The target, an SH3b domain-containing protein from Betaproteobacteria: MNWKNTTRQTLGTTVLCLAALAATAASAATQQMVSVKGSTLNMRSGPGTHTEVLWELKRGYPLKVLARKGRWLQVIDFEKDRGWVARSLTGSTPHHVVKSRVANMRSGPGTQHRIVGKVEYGEVLRTREKRADWVRVERDSGKIGWIAKRLLWGW

The starting design, a 71-residue minibinder: QKLSDKAIRRLKRVLKRLRRQLDVFDEEMSASSSDEDAESEDDAESEASSQKQFQAAKSAYLSMKKILASQ

Folding the sequences together gives this model.
Amino acid sequence: MNWKNTTRQTLGTTVLCLAALAATAASAATQQMVSVKGSTLNMRSGPGTHTEVLWELKRGYPLKVLARKGRWLQVIDFEKDRGWVARSLTGSTPHHVVKSRVANMRSGPGTQHRIVGKVEYGEVLRTREKRADWVRVERDSGKIGWIAKRLLWGW
Amino acid sequence: QKLSDKAIRRLKRVLKRLRRQLDVFDEEMSASSSDEDAESEDDAESEASSQKQFQAAKSAYLSMKKILASQ
Repeated sequence: MNWKNTTRQTLGTTVLCLAALAATAASAATQQMVSVKGSTLNMRSGPGTHTEVLWELKRGYPLKVLARKGRWLQVIDFEKDRGWVARSLTGSTPHHVVKSRVANMRSGPGTQHRIVGKVEYGEVLRTREKRADWVRVERDSGKIGWIAKRLLWGW
Repeated sequence: QKLSDKAIRRLKRVLKRLRRQLDVFDEEMSASSSDEDAESEDDAESEASSQKQFQAAKSAYLSMKKILASQ
């Protein structure tokens, strides 16, 4: 049995497995959204409580996960600010944030429905239902309505 | 009269965020101008309110930028 052939097969298999795992992990990390689970969450300059607090985020604030390091998530928000948050203080409850200057909140999914409120840039909303181009949201007051999906950021 | 290093970093972060907010307002004010075919009073009030918000944000931005430049 030729030792060169056996060695080449072993090395080739190992390299392919490592490459496949790396690509899969990177793809999965870029798809996840999380929201602030408690009343507040610090976004920090690095993983660890010793690092500087950049922002204090309020309940429900949506974040996109870029990477994970132990108990810490690297995240990005709708304003393209990056930072690190404690994973245990995040949850999977869907939320949106208003990314337009002002957004009409309507009684149904469509511009033919009457306006029942107006929400402003940066307001965080609980996601209740999604339709093609419309999202049914709930304000902190408990008021529910529909907002055009293009005016929102989150899931 | 001089801000701490921590205060300067915070000011720079706030300034950067405010600049992005102003960019959003500028884009929507331009789009709203090109879409001003609606004649409802709600649209007119929303336009006036948005202009006040824009001017306030711009004034805050310029004031903070001046403070930072003095460091």

The binder has two helices joined by a loop. At the start, arginines on its first helix face an acidic patch formed by target Glu52, Asp77, Glu79 and Asp81, beside Leu54 and Trp55. The far end of that helix and part of the second meet target Ser100, Arg101, Glu120 and Tyr121. All structures and binding changes here come from a model's predictions, not from laboratory measurements. Each trial makes replacements in the current lead, the best binder design so far.

What happens with p.Arg13Ala and p.Val24Ala in the first helix? Binder Arg13 forms a salt bridge with target Glu52, hydrogen-bonds to the Leu54 backbone and rests against Leu54 and Trp55, while binder Val24 touches target Tyr121.

The variant scores below the starting design, which stays the lead, and the model cannot place it reliably. Alanine probably offers too little charge or surface, though either replacement could be responsible.

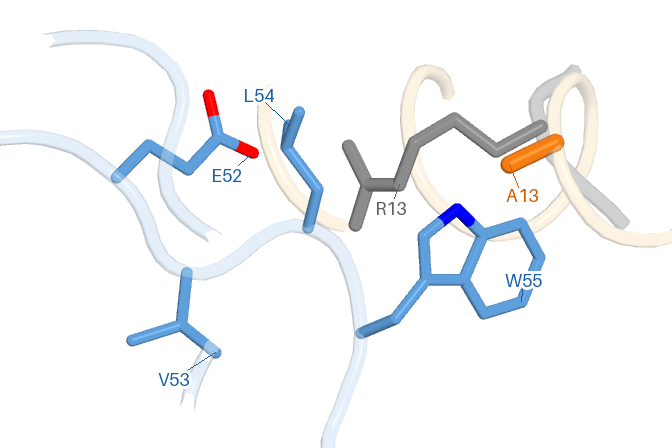
Binder p.Arg13Ala is shown with the old side chain gray, the new one orange, and target Glu52, Leu54 and Trp55 blue. Each close-up shows one of several predicted models, with close polar atoms joined by dashes; the text counts only contacts that most of the models share.

How do p.Leu15Ile and p.Met29Phe fare, at first-helix positions with no lasting target contact?

By the model, this design is less likely to bind, and it is set aside. No dependable binding arrangement emerges, so contacts cannot explain the result.

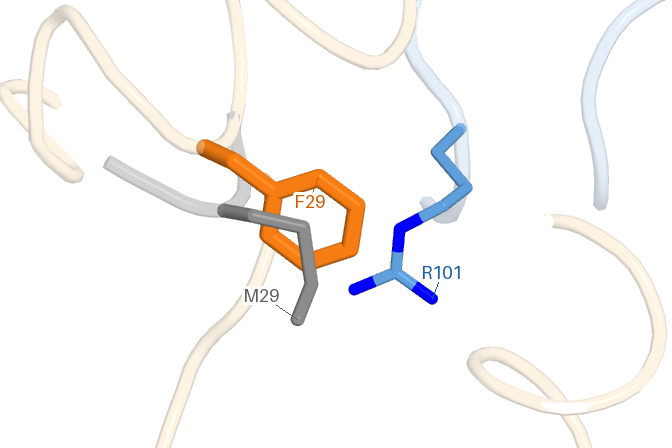
Binder p.Met29Phe appears beside target Arg101.

What follows from p.Arg20Leu and p.Glu28Asp in the first helix? Binder Arg20 pairs with target Asp81 and hydrogen-bonds to the Glu79 backbone. Binder Glu28 lies against target Ser100 and engages both the backbone and the charge of Arg101.

The pair scores below the current lead and is dropped. Its position on the target is uncertain. Leucine cannot supply arginine's polar bonds, and aspartate has less reach than glutamate, so either may matter.

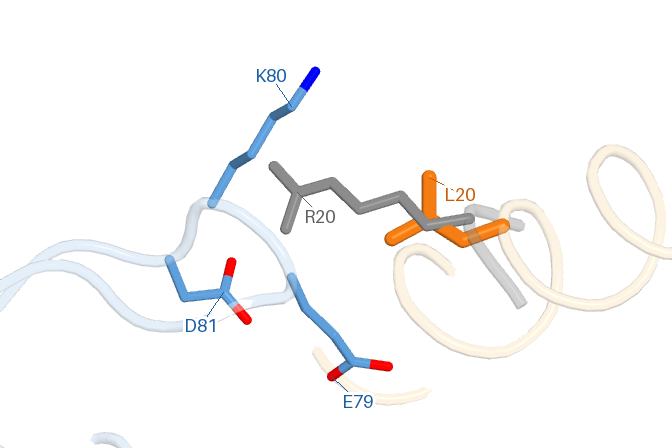
Binder p.Arg20Leu is drawn with target Glu79, Lys80 and Asp81.

What do p.Glu36Pro in the loop and p.Lys66Glu in the second helix do, given that neither old residue steadily touches the target?

The design is more likely to bind, by the model, and becomes the current lead. The backbone of binder Pro36 hydrogen-bonds to target Asn104, and binder Ala38 settles against target Leu151. Proline restricts backbone motion and may hold the loop in a suitable shape. Binder Glu66 makes no steady contact, but an indirect contribution remains possible.

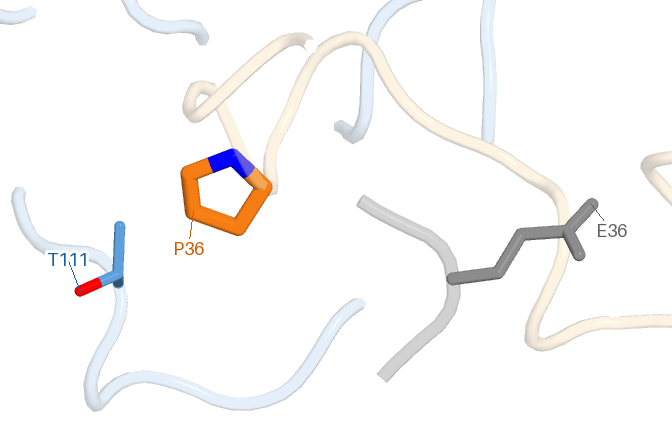
Binder p.Glu36Pro is shown with target Thr111.

How does the model treat p.Lys16Ala with p.Ser49Arg? Binder Lys16, in the first helix, has no regular target partner, while Ser49, in the second, hydrogen-bonds to target Glu120.

This trial scores above the current lead, and both replacements are kept. Binder Arg49 forms a salt bridge with target Glu120, plausibly a better match for that acid, while binder Ala16 stays out of contact. Target Glu79 switches its salt bridge from binder Arg17 to Arg20.

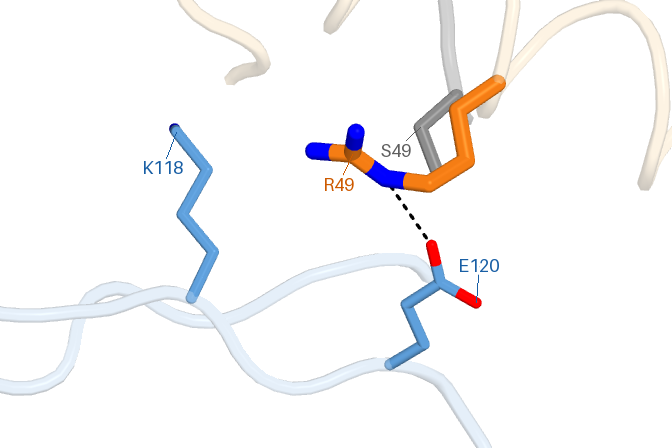
Binder p.Ser49Arg appears with target Lys118 and Glu120.

What comes of p.Gln21Arg with another try of p.Met29Phe? In the first helix, Gln21 rests on target Tyr121, and binder Met29 now touches target Arg101.

Binding becomes more likely, by the model, and this design takes the lead. Binder Arg21 keeps the contact with target Tyr121 and adds a salt bridge to Glu79, probably suiting the acidic patch. Binder Phe29 lies against target Arg101, and the loop gains contacts with target Lys118. Since p.Met29Phe also belongs to an earlier losing pair, its effect may depend on context, or its companions may decide both results.

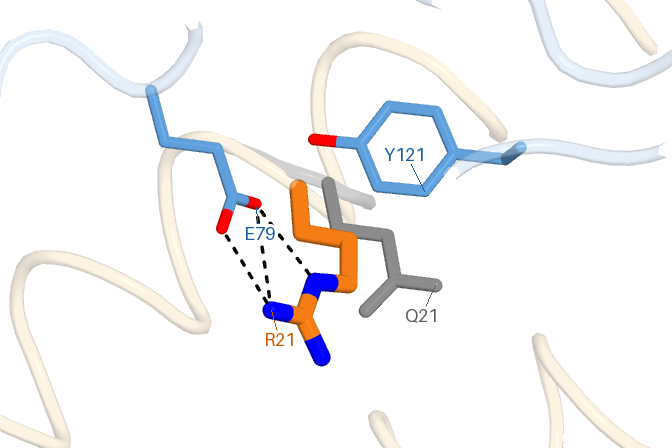
Binder p.Gln21Arg is drawn with target Glu79 and Tyr121.

What is the effect of p.Val14Ala and p.Ser50Asp? Val14 in the binder's first helix sits against target Trp55, and Ser50 in its second hydrogen-bonds to target Arg101.

The variant scores far below the current lead and is discarded. Binder Asp50 gains a salt bridge with target Arg101, but binder Ala14 hardly reaches target Trp55, and the loop loses contacts with target Val102 and Lys118 despite a new one from binder Glu41. Reduced hydrophobic packing or a disturbed loop may outweigh the new charge pair.

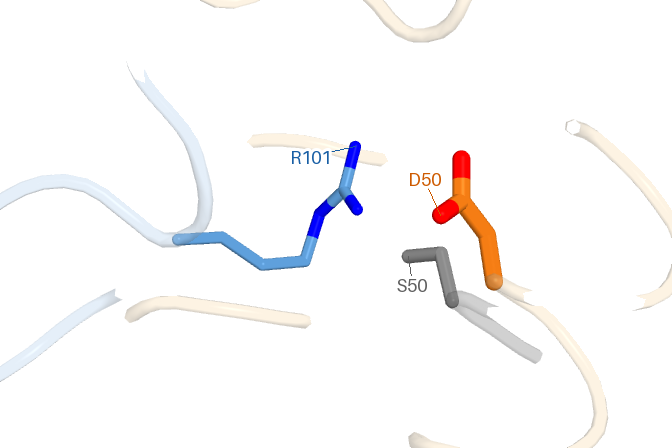
Binder p.Ser50Asp is shown beside target Arg101.

Where do the first-helix replacements p.Arg13His and p.Phe29Ala leave the design? The arginine spans target Glu52, Leu54 and Trp55, and the phenylalanine touches target Arg101.

It is less likely to bind, by the model, so the current lead stands. The binder shifts: its His13 hydrogen-bonds to target Asp81, its Ala29 has no steady partner, and its Arg9 parts from target Glu52. The shorter side chains probably cannot maintain the earlier fit.

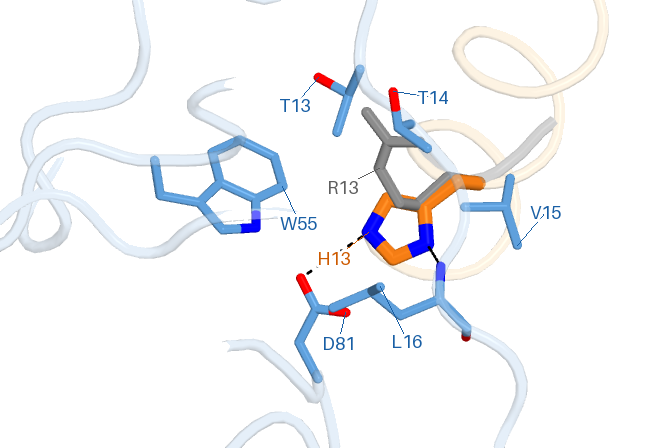
Binder p.Arg13His appears with target residues including Trp55 and Asp81.

What about p.Arg20Lys and p.Arg21Lys, neighbours in the first helix? Binder Arg20 bonds to target Asp81 and the Glu79 backbone, while binder Arg21 pairs with target Glu79 and leans on Tyr121.

The design scores about level with the current lead, which is retained. Although the binder shifts, its Lys20 preserves the arginine's bonds, and its Lys21 still touches target Tyr121 but lacks the salt bridge. A long, positive side chain seems sufficient at these positions.

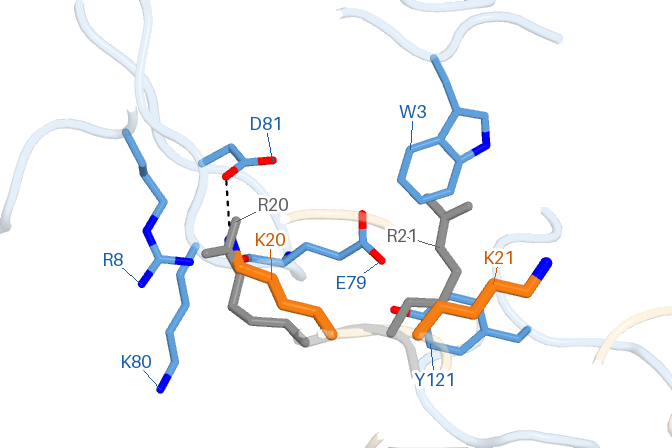
Binder p.Arg20Lys and p.Arg21Lys are drawn with target residues including Glu79, Asp81 and Tyr121.

How do p.Arg20Asn and p.Phe25Tyr compare, in the same helix? Binder Arg20 holds target Glu79 and Asp81, and binder Phe25 nestles against target Arg101 and Tyr121.

By the model, the variant is far less likely to bind, and it is not kept. It has no reliable placement. Asparagine lacks the length and charge that arginine and lysine share, and tyrosine's hydroxyl may fit poorly, but this trial cannot separate the two.

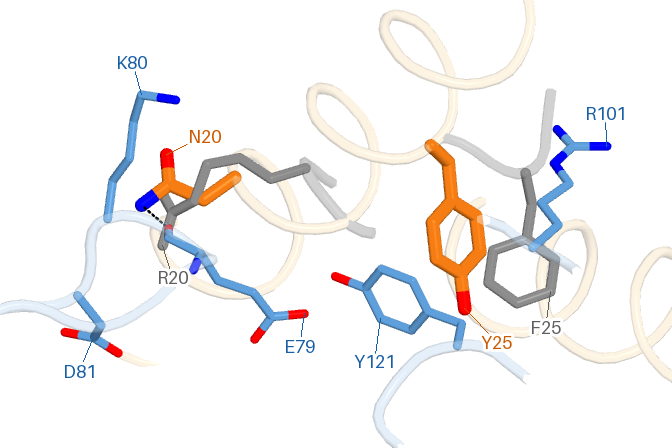
Binder p.Arg20Asn and p.Phe25Tyr appear with target Glu79, Asp81, Arg101 and Tyr121.

What results from p.Asp37Leu and p.Ser46Ala? Asp37 in the binder's loop hydrogen-bonds to target Asn104 and pairs with Arg106. Ser46 in its second helix touches target Lys118 and hydrogen-bonds to Glu120.

These replacements score far below the current lead and are dropped. The binder moves, its Leu37 only grazes target Arg150, and its Ala46 retains just the contact with target Lys118. Binder Glu39 picks up target Arg106, but binder Pro36 loses target Asn104. A hydrophobic residue probably suits this polar surface badly, though the missing serine hydroxyl may also count.

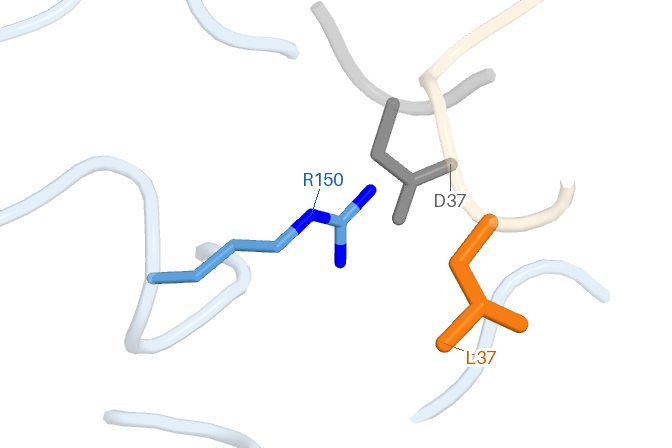
Binder p.Asp37Leu is shown with target Arg150.

How does the design respond to p.Arg13Glu and p.Phe25Met in the first helix? The arginine pairs with target Glu52 and covers Leu54 and Trp55, while the phenylalanine meets target Arg101 and Tyr121.

It scores below the current lead, which stays. In a shifted arrangement, binder Glu13 lies near target Glu52, which loses its salt bridge with binder Arg9. Binder Met25 touches target Tyr121 but not Arg101. Repulsion between the acids is a likely contributor, perhaps alongside the loss of the ring.

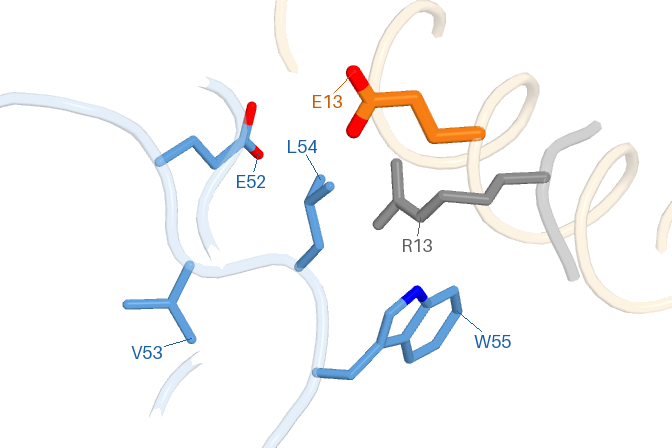
Binder p.Arg13Glu is drawn with target Glu52, Leu54 and Trp55.

What do p.Arg9Lys and p.Glu28Tyr bring to the first helix? Binder Arg9 forms a salt bridge with target Glu52, and binder Glu28 fits against target Ser100 and Arg101, bonding to the latter's backbone.

The model rates binding far less likely, and neither replacement is kept. The binder changes position, and neither new residue holds a steady contact. Tyrosine may be too bulky here, or lysine may lack the reach needed at binder position 9.

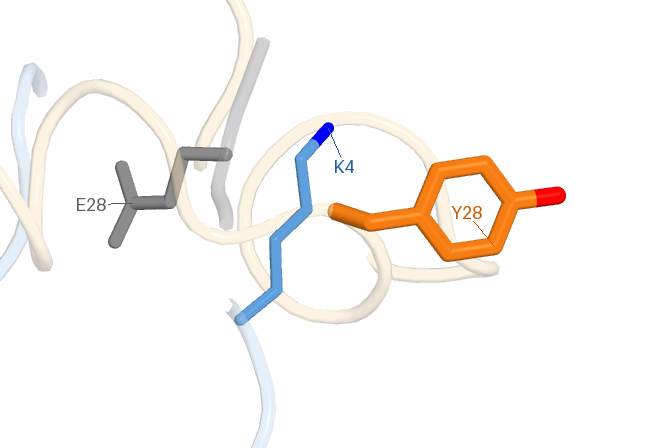
Binder p.Glu28Tyr appears with target Lys4.

What happens when p.Arg10Gln in the first helix joins p.Ala57Phe in the second, where neither old residue has a lasting target contact?

The design scores above the current lead and replaces it. Binder Phe57 rests against target Tyr121, binder Gln10 brushes target Leu54 and Trp55, and binder Arg21 adds packing against target Glu79. The aromatic contact is a plausible reason, although neither replacement is tested alone.

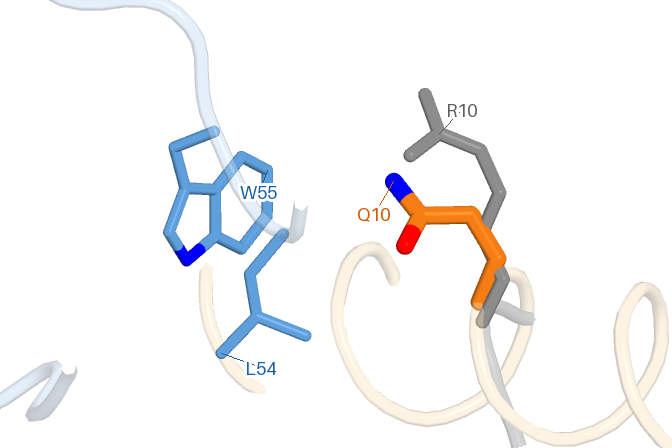
Binder p.Arg10Gln is shown with target Leu54 and Trp55.

How do p.Lys6Ile and p.Asp42Gln turn out? Lys6 in the binder's first helix touches target Glu52, and Asp42 in its loop forms a salt bridge with target Lys118.

By the model, binding is about as likely as before, and the current lead is unchanged. Binder Ile6 scarcely meets target Glu52, while binder Gln42 touches target Val102 and hydrogen-bonds to Asn104 and Lys118. Target Arg150 trades binder Asp35 for Asp37. Gains and losses appear to cancel.

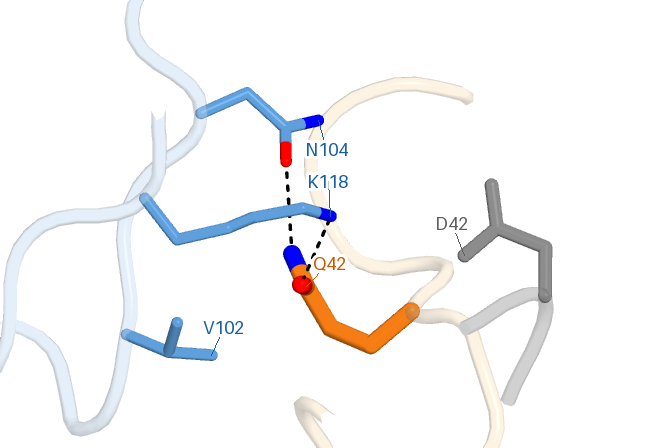
Binder p.Asp42Gln is drawn with target Val102, Asn104 and Lys118.

What is the effect of p.Lys6Ala and p.Ser46Gly, one in each helix? The lysine lies against target Glu52 and the serine against target Lys118.

The variant scores below the current lead and is set aside. Both new residues make only glancing contact, and binder Asp37 loses contacts with target Asn104, although salt bridges form elsewhere. Reduced packing, or glycine's tendency to loosen a helix, may be the cause.

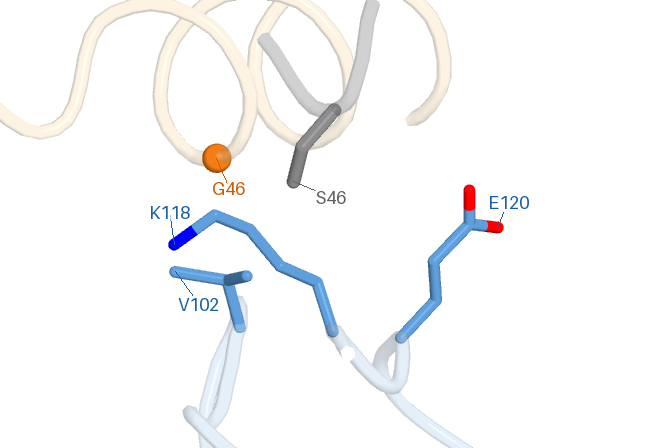
Binder p.Ser46Gly appears with target Val102, Lys118 and Glu120.

The best design overall carries p.Arg10Gln, p.Lys16Ala, p.Gln21Arg, p.Met29Phe, p.Glu36Pro, p.Ser49Arg, p.Ala57Phe and p.Lys66Glu. By the model, it is far more likely to bind than the starting design, and its interface is predicted with confidence.

Its sequence: QKLSDKAIRQLKRVLARLRRRLDVFDEEFSASSSDPDAESEDDAESEARSQKQFQAFKSAYLSMKEILASQ

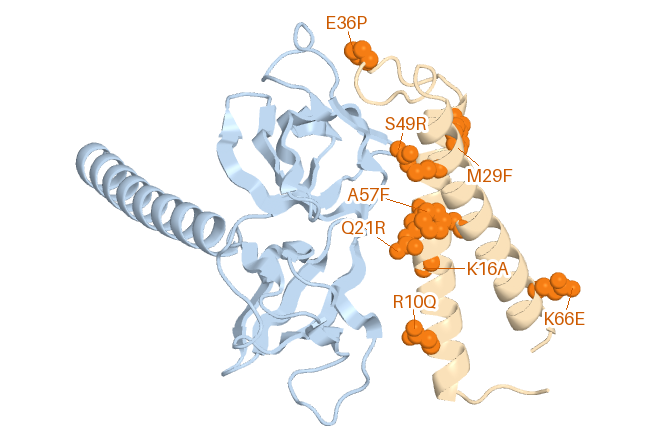
The whole final complex shows the target in pale blue and the binder in pale orange, with side chains that differ from the start as orange spheres.

Because the replacements come in pairs, lessons about single positions are inferences. Against the target's acidic patch, the predictions favor long, positive side chains at binder positions 9, 13, 17, 20 and 21, with lysine tolerated at 20 and 21. They also favor hydrophobic packing: binder Val14 on target Trp55, and binder Val24, Phe25, Phe29 and Phe57 around target Arg101 and Tyr121. Binder Glu28 and Ser50 supply hydrogen bonds to target Arg101, and binder Arg49 complements target Glu120.

In the binder's loop, the predictions favor Pro36 and an acidic Asp37 facing target Asn104 and Arg106, with either an acid or an amide at binder position 42. They weigh against short or acidic residues at binder position 13, uncharged ones at 20, a shorter or bulkier residue at 28, a hydrophobic one at 37, and trimming the side chains at 14 and 46. A new salt bridge is not favored when it comes at the cost of the surrounding fit.